# Minibinder variants against a Bacillales DUF1871 domain-containing protein

Target, a DUF1871 domain-containing protein from Bacillales: MRKELQTNLQFVDVLNEWDPFHLKNGDYDTEIADTIQAVHELNDPSKLAKRIQAIYEFSFEKIIPMNSCLKVAEELLMIKENESCSL

Starting binder: HDEEERKERIRKLLIKLERARKQGNLLLLLIIIQIILQRIPKSDDGKEFRKALDELADEVEDVKKNKGDEDKIDYFFSKFEELFEAYLEN

Predicted structure:
Amino acid sequence: MRKELQTNLQFVDVLNEWDPFHLKNGDYDTEIADTIQAVHELNDPSKLAKRIQAIYEFSFEKIIPMNSCLKVAEELLMIKENESCSL
Amino acid sequence: HDEEERKERIRKLLIKLERARKQGNLLLLLIIIQIILQRIPKSDDGKEFRKALDELADEVEDVKKNKGDEDKIDYFFSKFEELFEAYLEN
């Protein structure tokens, strides 16, 4: 299995556990896909957090607090940077 | 039931997958395939469906690295859609 595949699976694991609207059985799968694409495109935690907030707002018409978006953005970028350091 | 909920989640992912294919967004295509693979039952009922997704993912990775053929992506995507329609109706 390729490293990029394993890294994306770690992103999915993090985002599967994140329920920002407390829906319990909520379906975030399409937002998760968009968020992972954004993790590959952005390295700045603040820019990624704003992108995540916008992704979920578009789908749910609700705004996740920025501190929550920033926290998950930092976790995702930590995983991404660990992959780079493994070179 | 959980099975109907799973099928609906996959159905929504397939709509996004088709859009990503038409846009030529190979990274998003792979990401969506990986999410779908996590939603499919690990049982024998999903075996051919998982195999079709794995073949599609392999070809998308090859094209992303300039080693593959985009026409093969369309072929594998069509095979996957046929298998998935059968899965949804059963």
């Amino acid at each position: 299995m390729r490293k990029e595949l394993q890294t994306n699976l770690q992103f999915v694991d993090v985002l599967n556990e994140w329920d920002p609207f407390h829906l319990k059985n909520g379906d975030y799968d399409t937002e998760i896909a968009d968020t992972i694409q954004a993790v590959h495109e952005l390295n700045d935690p603040s820019k990624l957090a704003k992108r995540i907030q916008a992704i979920y707002e578009f789908s749910f018409e609700k705004i996740i607090p920025m501190n929550s978006c920033l926290k998950v953005a930092e976790e995702l970028l930590m995983i991404k940077e660990n992959e780079s350091c493994s070179l | 039931h959980d099975e109907e909920e799973r099928k609906e989640r996959i159905r929504k992912l397939l709509i996004k997958l088709e859009r990503a294919r038409k846009q030529g967004n190979l990274l998003l295509l792979l990401i969506i395939i990986q999410i779908i693979l996590q939603r499919i039952p690990k049982s024998d009922d999903g075996k051919e469906f998982r195999k079709a997704l794995d073949e599609l993912a392999d070809e998308v990775e090859d094209v992303k690295k300039n080693k593959g053929d985009e026409d093969k992506i369309d072929y594998f995507f069509s095979k996957f859609e046929e298998l998935f329609e059968a899965y949804l109706e059963n």

All structures and effects described here were predicted by computer and may not reflect real binding.

## The central helix and its neighbours

Predicted binding verdict for E5R+I31L in the binder: much worsened. I31, on helix 2, had rested against the target's A33, I36 and Q37, while E5, on helix 1, had no stable contact. The variant could not be placed reliably. Leucine's different branching may have fitted that patch poorly, though neither swap was tested alone.

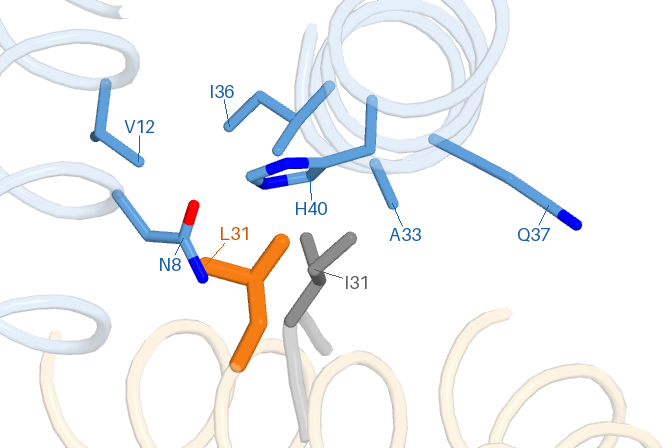
Binder swap I31L near target A33, I36 and Q37, with the old side chain gray, the new one orange and target residues blue. Only one of the repeated predictions is pictured each time, with dashes for its possible hydrogen bonds; a bond that most other predictions lack is treated as absent in the text.

Put simply, I32Q+Q38L was predicted to make the binder stick less tightly. On helix 2, L38 lay against the target's L9 and V12, whereas Q38 had touched V12 and hydrogen-bonded to N16. Position 32 only grazed target A33 either way. Leucine's shape or the added polarity at 32 could have been responsible.

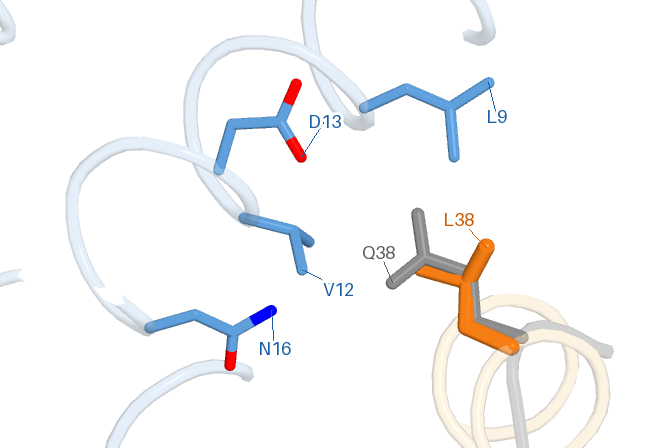
Binder swap Q38L with target L9, V12, D13 and N16.

The expected effect of E5Y+E61R was weaker binding. Y5 gained a hydrogen bond to the backbone of target N25, but helix 3 lost the salt bridge from E61 to target R2, and R61 merely brushed target L5. Binder L28 also left target A33 and Q37. A positive charge probably suited the neighbourhood of R2 poorly.

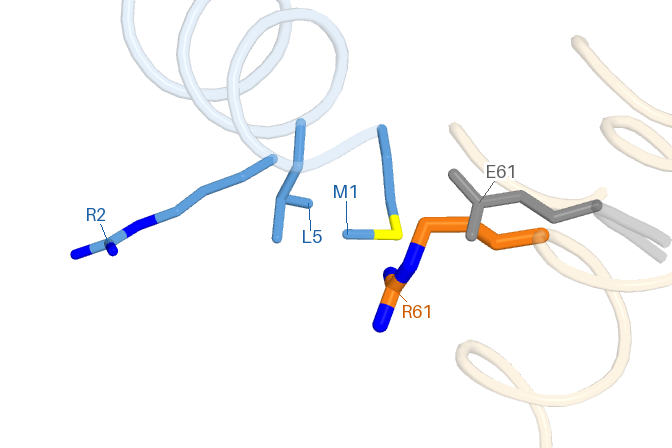
Binder swap E61R with target M1, R2 and L5.

## The face opposite target D27, D29 and T30

The E5R+L13F variant was expected to bind less tightly than the parent sequence. R5 reached target N25, and F13, on helix 1, covered target D29 and T30 as leucine had. Helix 2 gained some packing while its L28 lost target Q37, so the contacts offered no clear explanation.

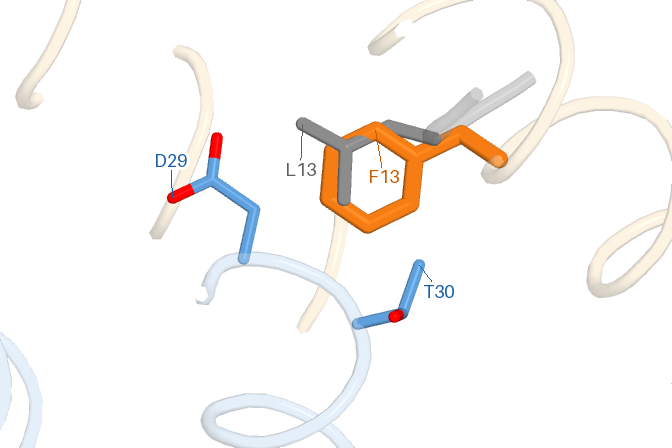
Binder swap L13F with target D29 and T30.

For K12R+R39E, the computed binding verdict was much worse, with no dependable bound arrangement. K12 had paired with target D27, and R39, on helix 2, had formed a salt bridge with target D29 and a hydrogen bond with N16. K12R preserved its charge, so the likelier culprit was R39E, which would set one acid against another.

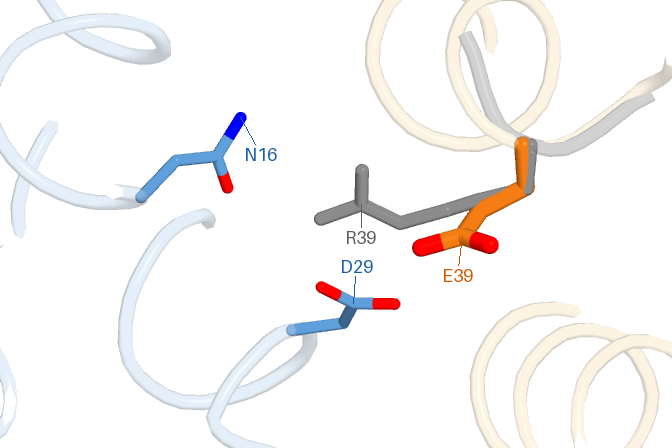
Binder swap R39E, overlaid on the parent's pose, with target N16 and D29.

In short, L13D+R39S made the modelled binder stick far less tightly, and its position became uncertain. Aspartate replaced a leucine that had lain on target D29 and T30, while serine removed the charge paired with D29. Together they probably turned attraction to this acidic patch into repulsion.

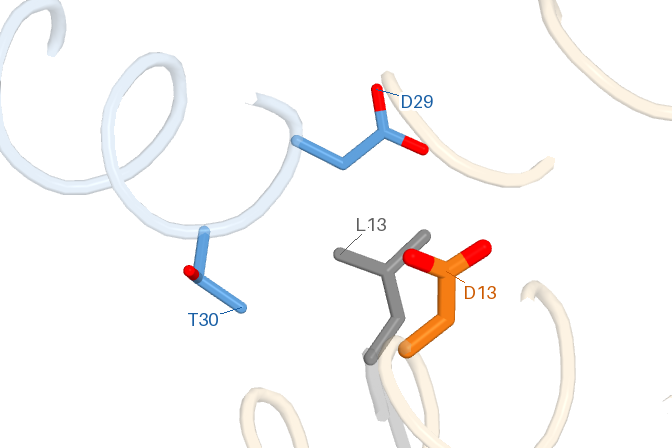
Binder swap L13D, overlaid on the parent's pose, with target D29 and T30.

## Along helix 2

The predicted effect of L28M+I35A was much weaker binding. L28 had sat on target A33 and Q37, and I35 on target D29, I32 and A33. No credible complex emerged. Alanine probably left a hollow in the hydrophobic centre, although the more flexible methionine may have contributed.

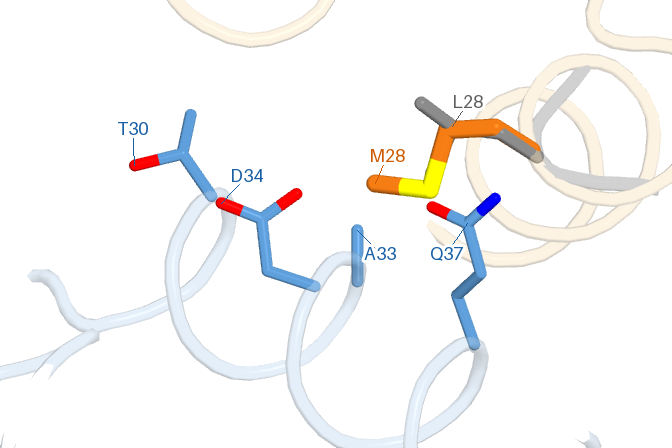
Binder swap L28M, overlaid on the parent's pose, with target T30, A33, D34 and Q37.

The I32M+Q38V variant was predicted to bind far less tightly than the parent sequence, and it had no reliable placement. Binder I32 had hardly met the target, whereas Q38 had spanned target V12 and N16. Valine may have been too short to do so, and its branching also suits helices poorly.

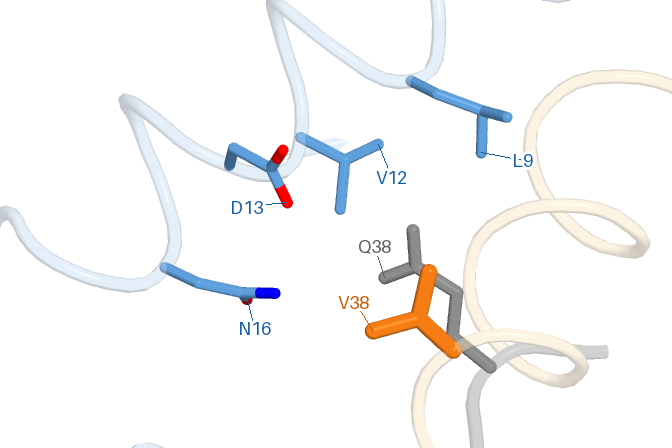
Binder swap Q38V with target L9, V12, D13 and N16.

## Around the target's N-terminus

The modelled binding verdict on Q34R+E61D was a large decline, again without a trustworthy pose. Binder Q34 had packed against target L5 and hydrogen-bonded to N8, and E61 had paired with target R2. Arginine may have crowded the first site, or the shorter aspartate may have fitted the second poorly.

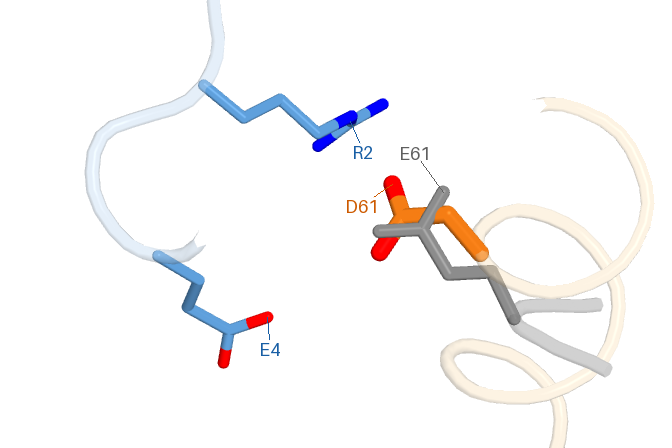
Binder swap E61D with target R2 and E4.

Put simply, E61V+K65E was predicted to make the binder stick more tightly, and this became the parent sequence. V61 gave up the salt bridge but nestled against target R2 and L5. One turn along helix 3, E65 took over the pairing with R2, where K65 had made no lasting contact. Binder L30 gained target E4, while L28 lost Q37. The benefit plausibly came from adding nonpolar packing while keeping an acid near R2.

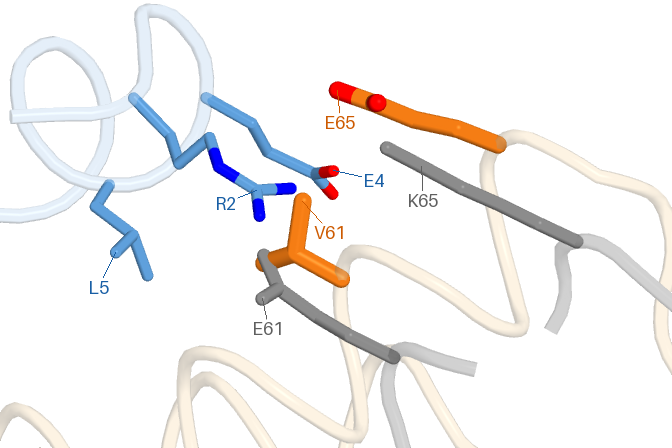
Binder swaps E61V+K65E with target R2, E4 and L5.

## The patch around target V12 and N16

The expected effect of Q38F+L83A was stronger binding, and both swaps were carried forward into a new parent sequence. Q38 had by then been hydrogen-bonding to target D13 and N16. F38 gave up those bonds and lay across V12 and N16, while binder L13 lost target T30. Position 83, on helix 4, had no stable contact before or after. The ring was thus the likelier contributor, perhaps covering this surface better than leucine or valine could, though it was never tested alone.

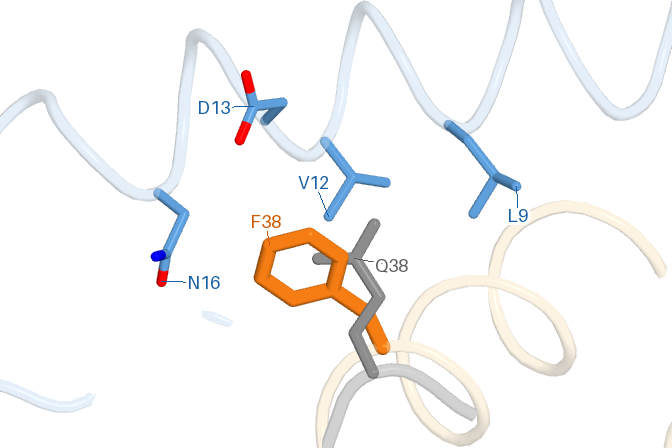
Binder swap Q38F with target L9, V12, D13 and N16.

The Q23E+R39V variant was expected to bind less tightly than this parent sequence. V39 kept neither of arginine's links to target N16 and D29, and binder R9 lost its hold on target D27. Position 23 stayed out of contact. As with the earlier swaps at 39, losing a long, positive side chain was a plausible cause.

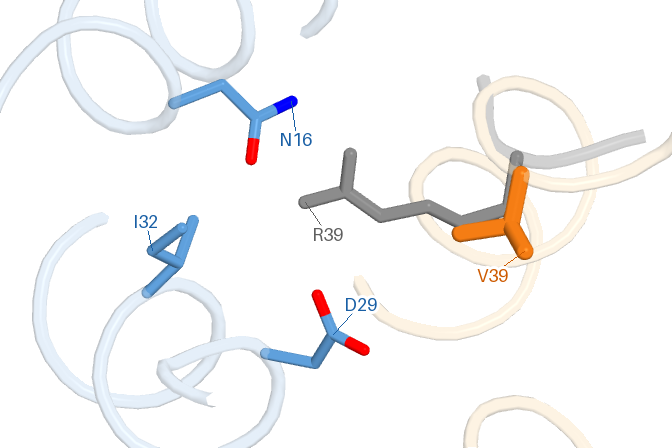
Binder swap R39V with target N16, D29 and I32.

## The acidic rim

Predicted binding verdict for K16H+D54K: worsened. On helix 1, H16 still touched target T30 but lacked lysine's salt bridge to D34, as might be expected of a shorter, mostly neutral residue. Binder position 54 made no stable contact either way. A hydrogen bond from binder N25 to target Q37 apparently did not compensate.

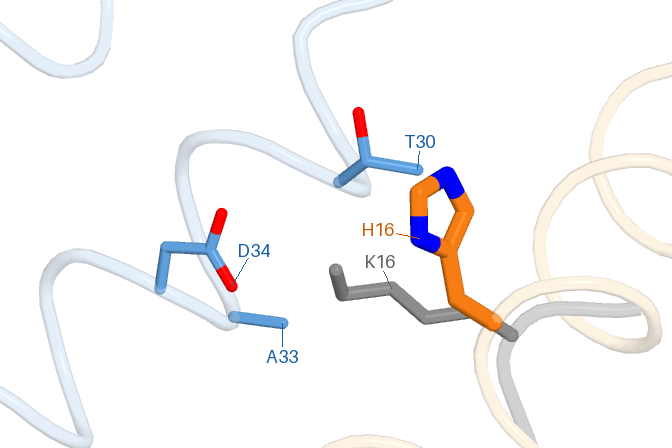
Binder swap K16H with target T30, A33 and D34.

In plain terms, K12D+E65D made the modelled binder stick far less tightly. D12 put a negative charge beside target D27, where lysine had formed a salt bridge. E65, which in this parent sat near the like-charged target E4, became an aspartate with no lasting contact. Repulsion at D27 seemed the main cost.

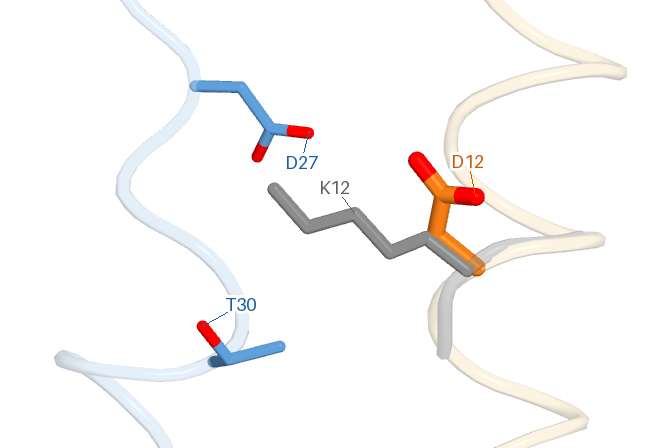
Binder swap K12D with target D27 and T30.

The computed effect of K16H+E55D was weaker binding. H16 touched target T30 and this time hydrogen-bonded to D34, but the salt bridge was still missing. Binder N25 again reached target Q37, V61 lost target L5, and position 55 remained out of contact. A neutral hydrogen bond may have been a poor substitute for the charge pair.

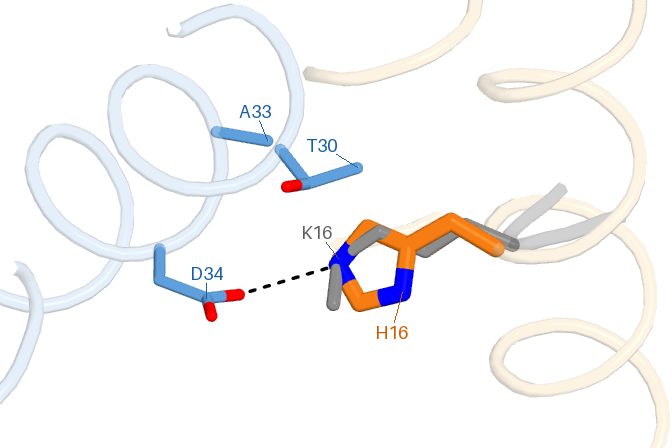
Binder swap K16H with target T30, A33 and D34.

The E5H+K16H variant was predicted to bind less tightly than the parent sequence. H5 lost glutamate's faint contact with target N25, and binder L30 left target E4. H16 again hydrogen-bonded to target D34, and binder N25 to Q37. The same decline alongside different partner swaps pointed to the loss of K16 as the shared cause.

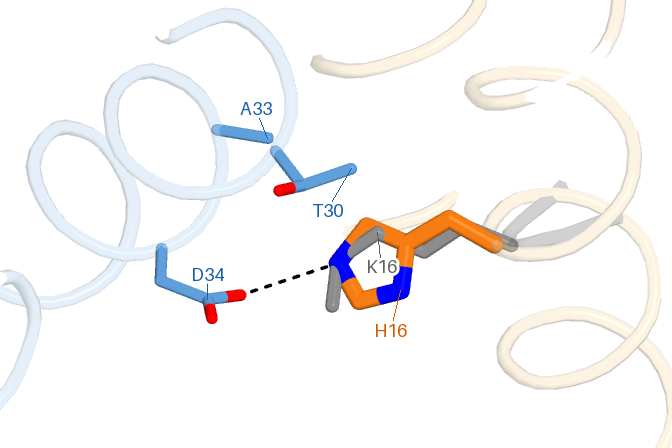
Binder swap K16H with target T30, A33 and D34.

## What the target wants from a binder

The best design carried E61V+K65E+Q38F+L83A. It was predicted to bind far better than the starting binder, with a confidently modelled interface.

Its sequence: HDEEERKERIRKLLIKLERARKQGNLLLLLIIIQIILFRIPKSDDGKEFRKALDELADEVVDVKENKGDEDKIDYFFSKFEEAFEAYLEN

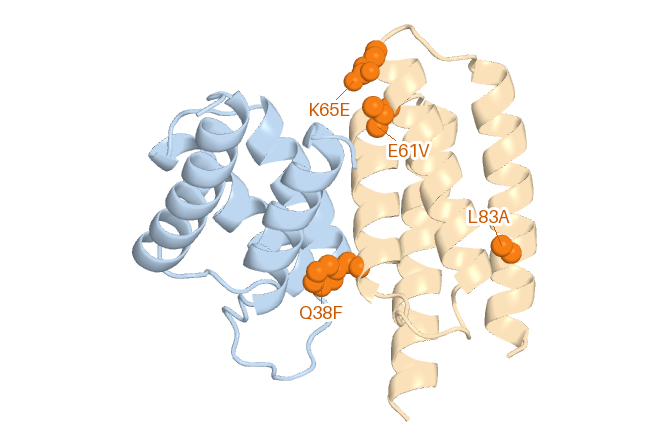
The whole final complex, with the target pale blue, the binder pale orange and side chains that differ from the start as orange spheres.

The predictions favored a hydrophobic centre on binder helix 2, with L28, I31 and I35 gathered around target A33, L27 against H40, and L30 against E4 and L5. Along the same helix, they favored Q34 hydrogen-bonded to target N8 and an aromatic ring at 38 over V12 and N16.

They also favored long, positive side chains facing the target's acids: R9 at D27 and D29, K12 at D27, K16 at D34, and R39 at D29 and N16, with L13 packed against D29. On helix 3, the preferred arrangement was a small hydrophobic V61 against target R2 and L5, with acidic residues nearby. In the final model, binder D62 paired with R2 and K64 with E4, while E65 lay near E4, so its own salt bridge to R2 was not dependable.

Because swaps came in pairs, individual preferences remained inferences. On that basis, the predictions argued against acids at binder positions 12, 13 or 39, removing the charge at 16 or 39, arginine at 34 or 61, and reshaping I31 or shrinking I35.